# Fitting a nanobody to a helix, strand and tail of NtdC

How can one binder satisfy exposed backbone, greasy side chains and charges of both signs? That is the problem at this site on NtdC, a putative oxidoreductase of the NTD biosynthesis operon in Gammaproteobacteria.

Target sequence, possibly a single domain: MIIGIVGCGGIARAHVNALCLNPLVTGLALYDVSPDNALQLSEISSLPVTNCQDLEQLAGVSSLFLDRGPFSGRH

Starting nanobody: QVKLQESGGGLVQPGGSLRLSCASSVPVSSLYRNGWYRQAPGKQRELVAGIYSSGSTRYADSVKGRFTISRDDAKNTVFLQMNSLTTEDTAVYYCNARVRRGNVYYNYWGQGTQVTVSS

In silico complex, binder last:
């Protein structure tokens, strides 16, 4: 399954590390309002990563997503 | 755990209308959000319209003023009324249900219904 992460700041690194060890996870989808945060987070992933342009692109490709961002607007 | 079944797709001429329906296996009023997404060949799945448990709605810019999402709680059904269709609206349309549990959001999908806008 593909797991989405919204908010790619420091705590998200622990989530990526855990998800990469989960055998049910086949890929990640990342979104952050600051694209550099998503890019930096993608670099530590051993799984394929889709860097998404917005939340709805992320939701469209993922089975579930975690909201870790400071801006929790309408999802 | 949420099962969704779309219907109402088909072939329509430009300028025409279609109404899509999505039957839910659970009360639609209990969901965080229902939505319609679409996927054209070679493109990623994109949000078309959403309706939240509060009744508030959201639309993609490309469909505002032409499409209307609604729900019928008694029928456990969500609708997408599509007017003034163009060939750019040709896609497989998917019903989506979103369930929130804390900071985790789960998405459930129907199998999709084809909408083709062609003369």
């Amino acid at each position: 399954m593909i797991i989405g992460i919204v908010g790619c700041g420091g705590i998200a690194r622990a989530h990526v590390n855990a998800l990469c060890l989960n055998p049910l996870v086949t890929g990640l989808a990342l979104y952050d309002v600051s694209p550099d945060n998503a890019l930096q987070l993608s670099e530590i992933s051993s799984l394929p990563v889709t860097n998404c342009q917005d939340l709805e692109q992320l939701a469209g490709v993922s089975s579930l997503f975690l909201d870790r961002g400071p801006f929790s607007g309408r999802h | 755990q949420v099962k969704l079944q779309e219907s109402g797709g088909g072939l329509v001429q430009p300028g025409g209308s279609l109404r899509l329906s999505c039957a839910s296996s659970v009360p639609v009023s209990s969901l965080y959000r229902n939505g319609w997404y679409r996927q054209a060949p070679g493109k990623q799945r994109e949000l078309v319209a959403g309706i939240y448990s509060s009744g508030s709605t959201r639309y993609a810019d490309s469909v505002k003023g032409r499409f209307t999402i609604s729900r019928d709680d008694a029928k456990n059904t969500v609708f997408l009324q599509m007017n003034s269709l163009t060939t750019e609206d040709t896609a497989v349309y998917y019903c989506n249900a979103r369930v929130r549990r804390g900071n985790v959001y789960y998405n459930y999908w129907g199998q999709g219904t084809q909408v083709t806008v062609s003369s």

Every structure and outcome here is computed, and none has experimental confirmation. Numbering runs sequentially along each chain, without an antibody scheme, and residues are the binder's unless marked as the target's.

The target offers a helix around E56, a strand from L64 to D67 and a tail ending in R74 and H75. The nanobody's CDR3 loop pairs with the strand. Each mutant is compared with the parent sequence, the best design so far, and its edits are kept only if it improves on that parent.

## T to W at position 57, Y to E at position 105

T57 makes a backbone hydrogen bond to target R74. Y105 pairs its backbone with target F65 and rests against target F65, D67 and H75. Do these edits compromise recognition?

Prediction: Yes, severely. No reliable pose emerges. Glutamate may be repelled by target D67, though the bulky tryptophan could also contribute.

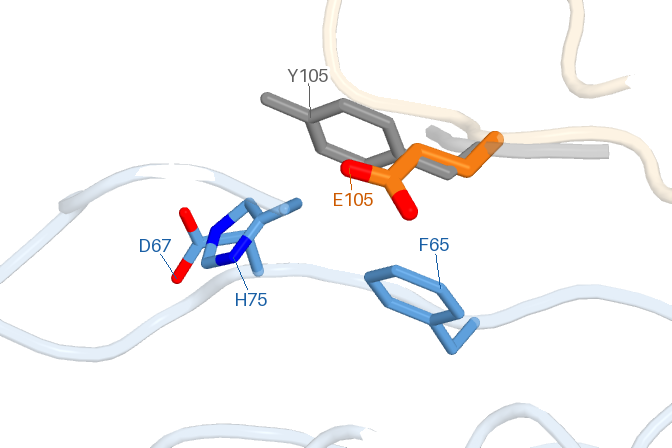
Y to E at position 105, overlaid on the parent's pose by target F65, D67 and H75, with the old side chain gray, the new orange and the target blue. The close-ups each come from a single predicted structure, whose polar contacts are dashed; the description keeps to bonds found in a majority of the models.

## Y to D at position 106

Y106 lies against target L64. Would you expect this edit to destabilise the complex?

Prediction: Yes, greatly, and the binding arrangement becomes uncertain. A small, charged aspartate is probably a poor cover for leucine.

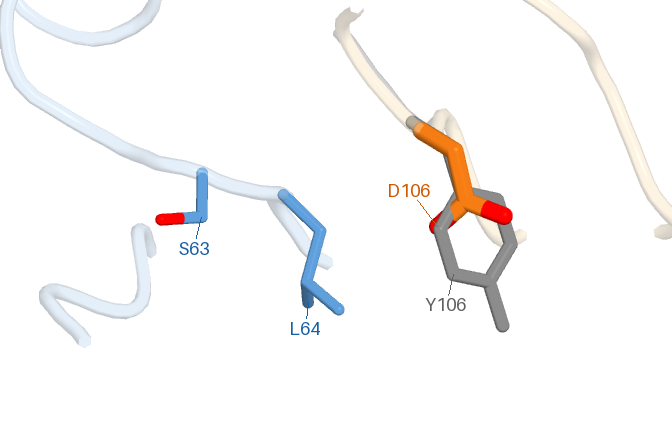
Y to D at position 106, overlaid on the parent's pose by target S63 and L64.

## Y to F at position 52, R to T at position 98, N to L at position 103, Y to F at position 105

Y52 touches target R74 and H75, R98 forms a salt bridge with target E56, and N103 and Y105 pair with the strand. Are these edits tolerated without loss of affinity?

Prediction: No, affinity falls. The pose is unresolved, but threonine cannot reproduce the salt bridge, making it one suspect.

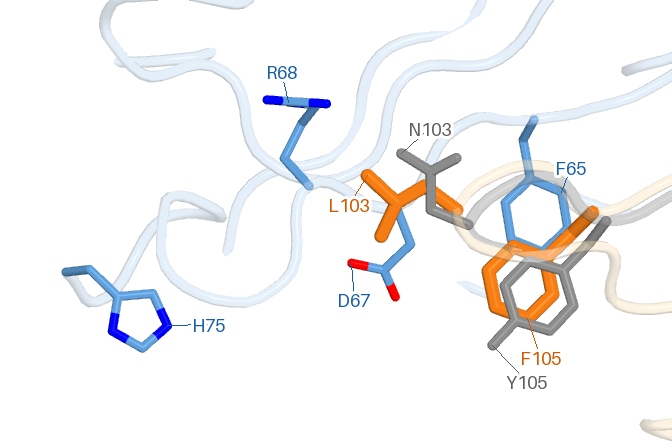
Y to F at position 105 and N to L at position 103, with target F65, D67, R68 and H75.

## Y to F at position 32, Y to L at position 52, R to L at position 58, Y to L at position 105

All three tyrosines touch target H75, while R58 pairs with target E56. Does recognition suffer?

Prediction: Yes, badly. No trustworthy pose remains to separate the loss of two rings from the loss of a charge.

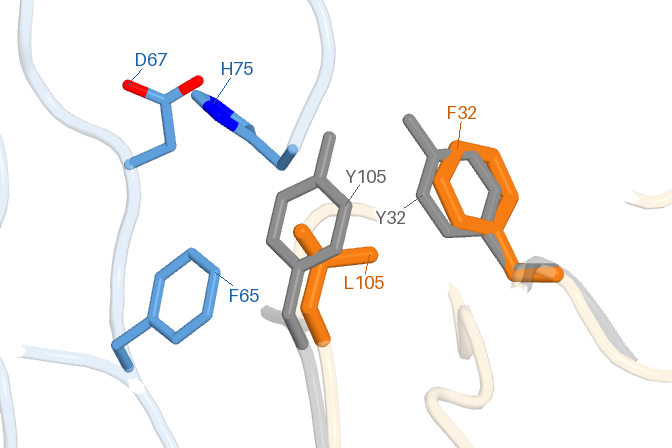
Y to L at position 105 and Y to F at position 32, overlaid on the parent's pose by target F65, D67 and H75.

## S to D at position 54, S to I at position 56, T to D at position 57, N to R at position 103

S54 has no lasting contact, S56 grazes target R74, and T57 hydrogen bonds to it. N103 pairs backbones with target D67. Would you expect a less stable complex?

Prediction: No, it is likely stabilised, and this mutant becomes the parent sequence. D54 gains a salt bridge with target R74, and R103 adds a bond to the target D67 backbone. These gains may outweigh the lost bond at 57 and R103's proximity to the positive target R68. I56 still only grazes the tail.

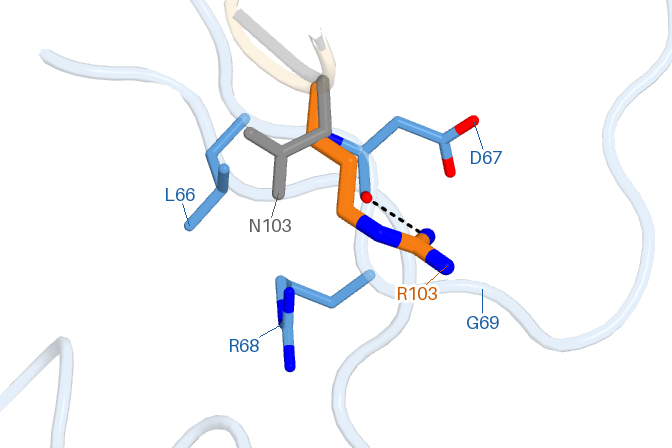
N to R at position 103, with target L66, D67, R68 and G69.

## Y to T at position 52, R to M at position 98

Y52 lies on the target's tail. R98 reaches target E56, F65 and the H75 backbone. Is this pair tolerated?

Prediction: No, much affinity is lost, and the pose is unreliable. Methionine offers length without charge, and threonine lacks a ring, so either could matter.

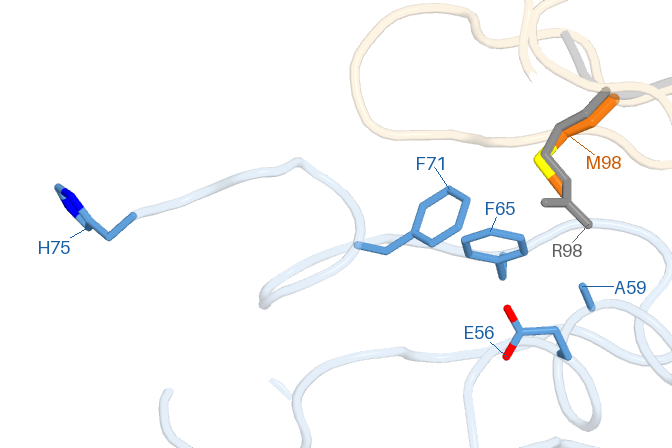
R to M at position 98, with target E56, A59, F65, F71 and H75.

## Y to H at position 52, N to V at position 107

Y52 touches target R74 and H75. N107 hydrogen bonds to the backbone of target A59, S62 and S63. Do these edits compromise recognition?

Prediction: No, recognition improves, and both join the parent sequence. H52 keeps both tail contacts. V107 retains the backbone pairing and trades its other bonds for packing against target S63 and F65. Valine suits strands, which may help, although neither edit is tested alone.

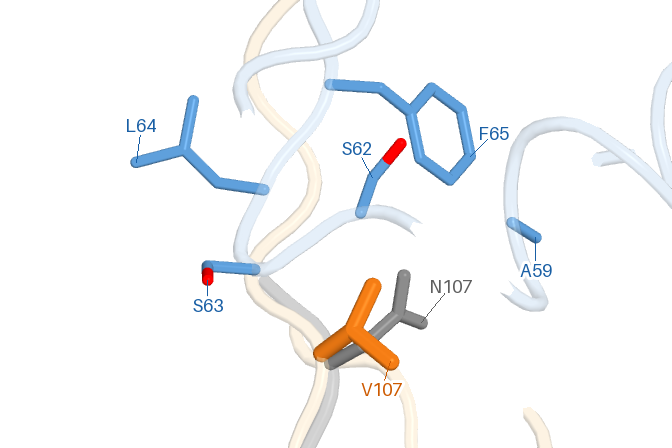
N to V at position 107, with target A59, S62, S63, L64 and F65.

## D to T at position 57, R to N at position 103

D57 has no persistent partner, while R103 bonds to the target D67 backbone. Would restoring the starting residues destabilise the complex?

Prediction: Yes, greatly. T57 finds no partner either, and N103 keeps only the backbone pairing. That points toward position 103 without isolating it.

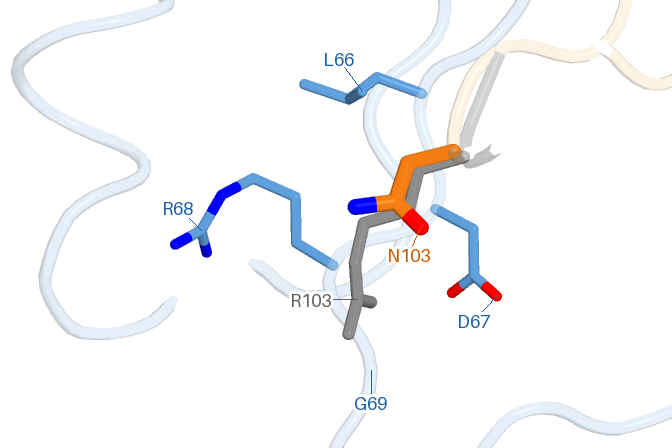
R to N at position 103, with target L66, D67, R68 and G69.

## D to Q at position 54, R to L at position 98, R to Q at position 103, V to K at position 104

D54 and R98 form salt bridges with target R74 and E56. R103 holds target D67, and V104 skims the strand. Is affinity preserved?

Prediction: No, it drops sharply. L98 touches target A59 and F65, Q103 bonds to target R68, and K104 meets target L66. These contacts apparently cannot replace two lost salt bridges.

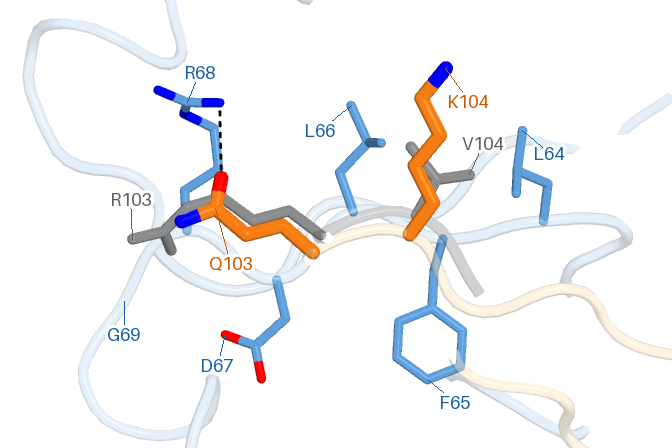
R to Q at position 103 and V to K at position 104, with target L64 through G69.

## V to D at position 104

V104 only brushes target L64, F65 and L66. Does this edit compromise recognition?

Prediction: No, recognition improves, and D104 enters the parent sequence. It rests on target L66 and forms a salt bridge with target R68. R103 now makes its own salt bridge with target D67, and R100 bonds to target S72. By engaging target R68, aspartate may free R103 from an unfavorable neighbor.

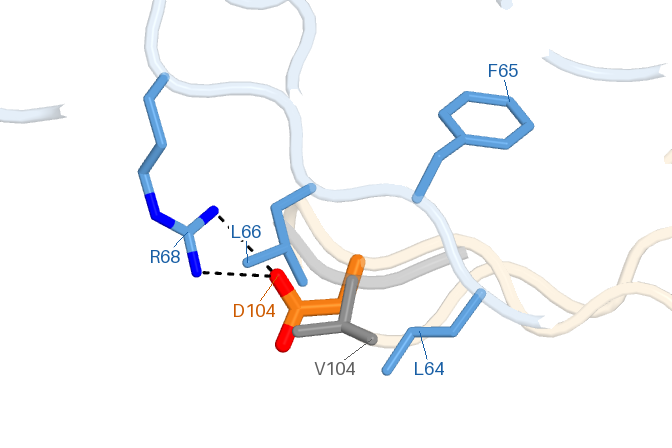
V to D at position 104, with target L64, F65, L66 and R68.

## H to D at position 52, R to H at position 100, D to M at position 104, V to Q at position 107

These residues meet target R74, S72, R68 and F65, respectively. Would you expect the edits to destabilise the complex?

Prediction: Yes, greatly. M104 gains nonpolar contact and Q107 adds hydrogen bonds, but D52 and H100 lose touch. The salt bridges at 103 and 104 both vanish, a plausible cause.

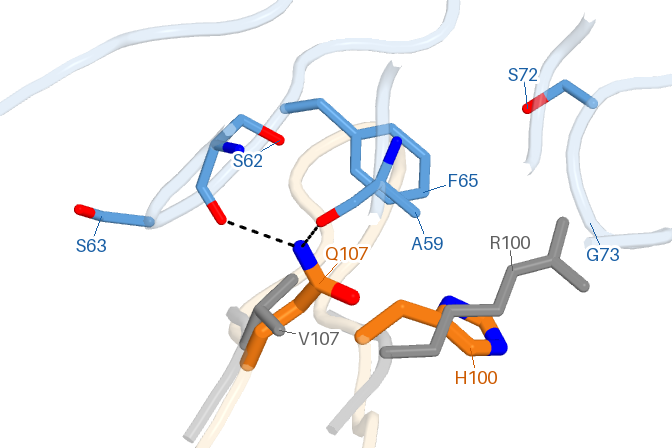
V to Q at position 107 and R to H at position 100, with target A59, S62, S63, F65, S72 and G73.

## R to E at position 103

R103 forms a salt bridge with target D67 and bonds to the backbone of target D67, G69 and F71. Is the charge reversal tolerated?

Prediction: No, affinity is lost. E103 keeps only the backbone pairing and sits near the negative target D67. Repulsion and the missing bonds are the likely reasons.

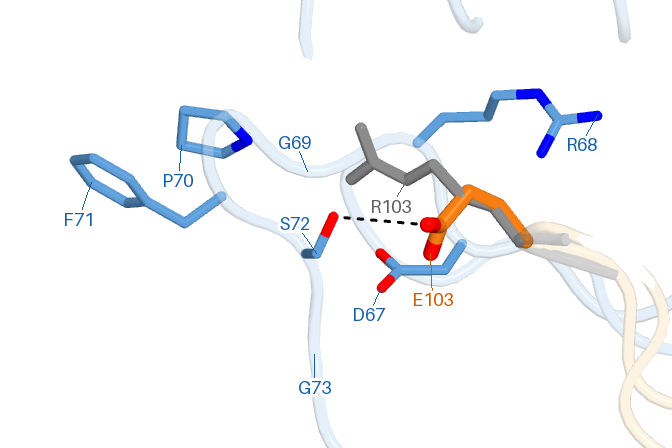
R to E at position 103, with target D67 through G73.

## R to L at position 33, H to Y at position 52, D to V at position 104, V to N at position 107

R33 pairs with target E56, while the others meet target R74, R68 and F65, respectively. Is recognition compromised?

Prediction: Yes, severely. Y52 still touches target R74, and N107 regains its earlier bonds. However, the salt bridges at 33, 98 and 104 disappear, which probably explains much of the decline.

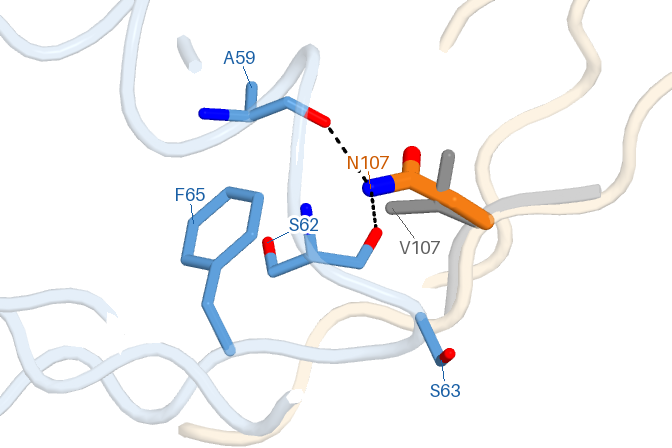
V to N at position 107, with target A59, S62, S63 and F65.

## Y to R at position 32, R to K at position 33, R to F at position 98, V to A at position 107

Y32 touches target H75, both arginines grip target E56, and V107 lies against target F65. Would you expect destabilisation?

Prediction: Yes, a large one, with no dependable pose. Disturbing both arginines may loosen the hold on the helix.

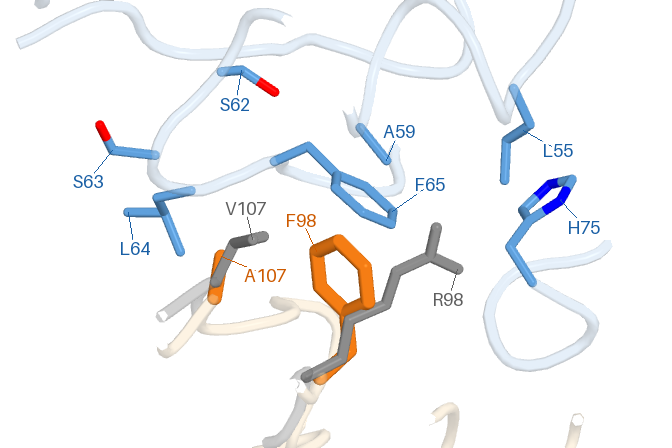
R to F at position 98 and V to A at position 107, with target L55, A59, S62 through F65, and H75.

## Y to M at position 32, R to N at position 33, Y to F at position 105, Y to W at position 106

The tyrosines cover target H75, F65 and L64, respectively, and R33 pairs with target E56. Are these edits tolerated?

Prediction: No, affinity falls steeply. The packing survives, but N33 loses the salt bridge and F105 lacks tyrosine's bond to the target G73 backbone. These polar losses may be responsible.

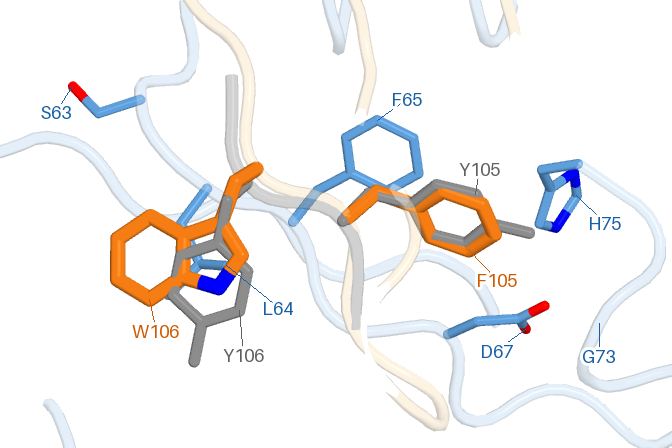
Y to F at position 105 and Y to W at position 106, with target S63, L64, F65, D67, G73 and H75.

## R to K at position 100, D to Q at position 104

R100 bonds to target S72, and D104 pairs with target R68. Do these edits compromise recognition?

Prediction: Yes, recognition weakens. K100 has no stable contact, and Q104 keeps only target L66. R103 also loses its salt bridge, again suggesting that it relies on an acidic neighbor.

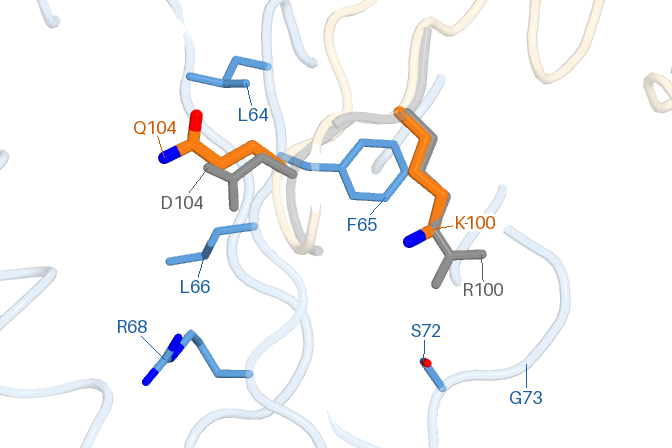
D to Q at position 104 and R to K at position 100, with target L64, F65, L66, R68, S72 and G73.

## H to D at position 52, I to Y at position 56, D to F at position 104, Y to G at position 106

H52 touches target R74, which I56 only grazes. D104 pairs with target R68, and Y106 covers target L64. Would you expect a less stable complex?

Prediction: Yes, far less stable. D52 gains a salt bridge with target R74, Y56 remains peripheral, and F104 touches target L64 and L66. Losing the charge pair at 104 and the ring at 106 probably costs more.

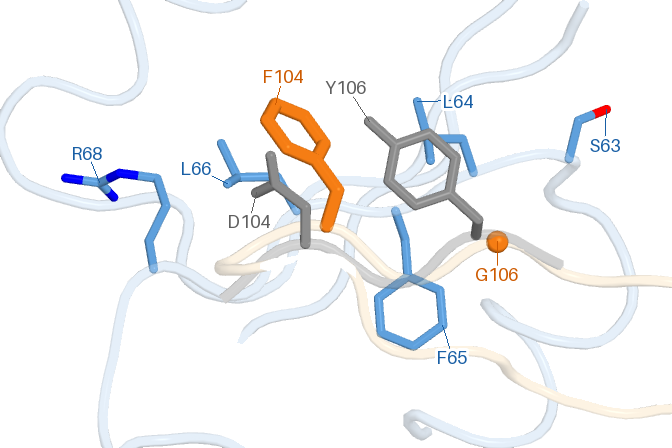
D to F at position 104 and Y to G at position 106, with target S63 through L66, and R68.

## What this target wants

The best design carries H52, D54, I56, D57, R103, D104 and V107. It is predicted to bind far better than the start, with a confidently modelled interface.

Final sequence: QVKLQESGGGLVQPGGSLRLSCASSVPVSSLYRNGWYRQAPGKQRELVAGIHSDGIDRYADSVKGRFTISRDDAKNTVFLQMNSLTTEDTAVYYCNARVRRGRDYYVYWGQGTQVTVSS

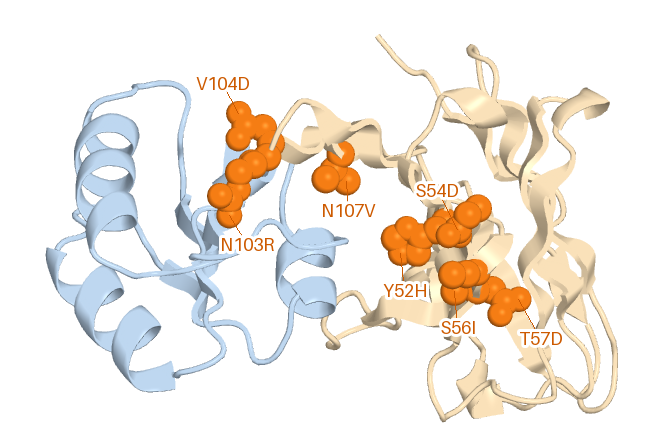
The final complex, with the target pale blue, the binder pale orange and changed side chains as orange spheres.

The predictions favor a CDR3 that pairs with the target strand through the backbone at 103, 105 and 107 and matches its side chains. Single edits give the clearest evidence: arginine at 103 for target D67, aspartate at 104 for target R68, and tyrosine rather than aspartate at 106 over target L64.

Grouped edits more tentatively favor arginines at 33 and 98 for target E56, H52 and D54 for target R74, and R100 for target S72. They also support Y105 and a compact, nonpolar V107 against target F65.

The predictions argue against an acid at 103 or 106, and against trading the salt bridges for extra nonpolar contact.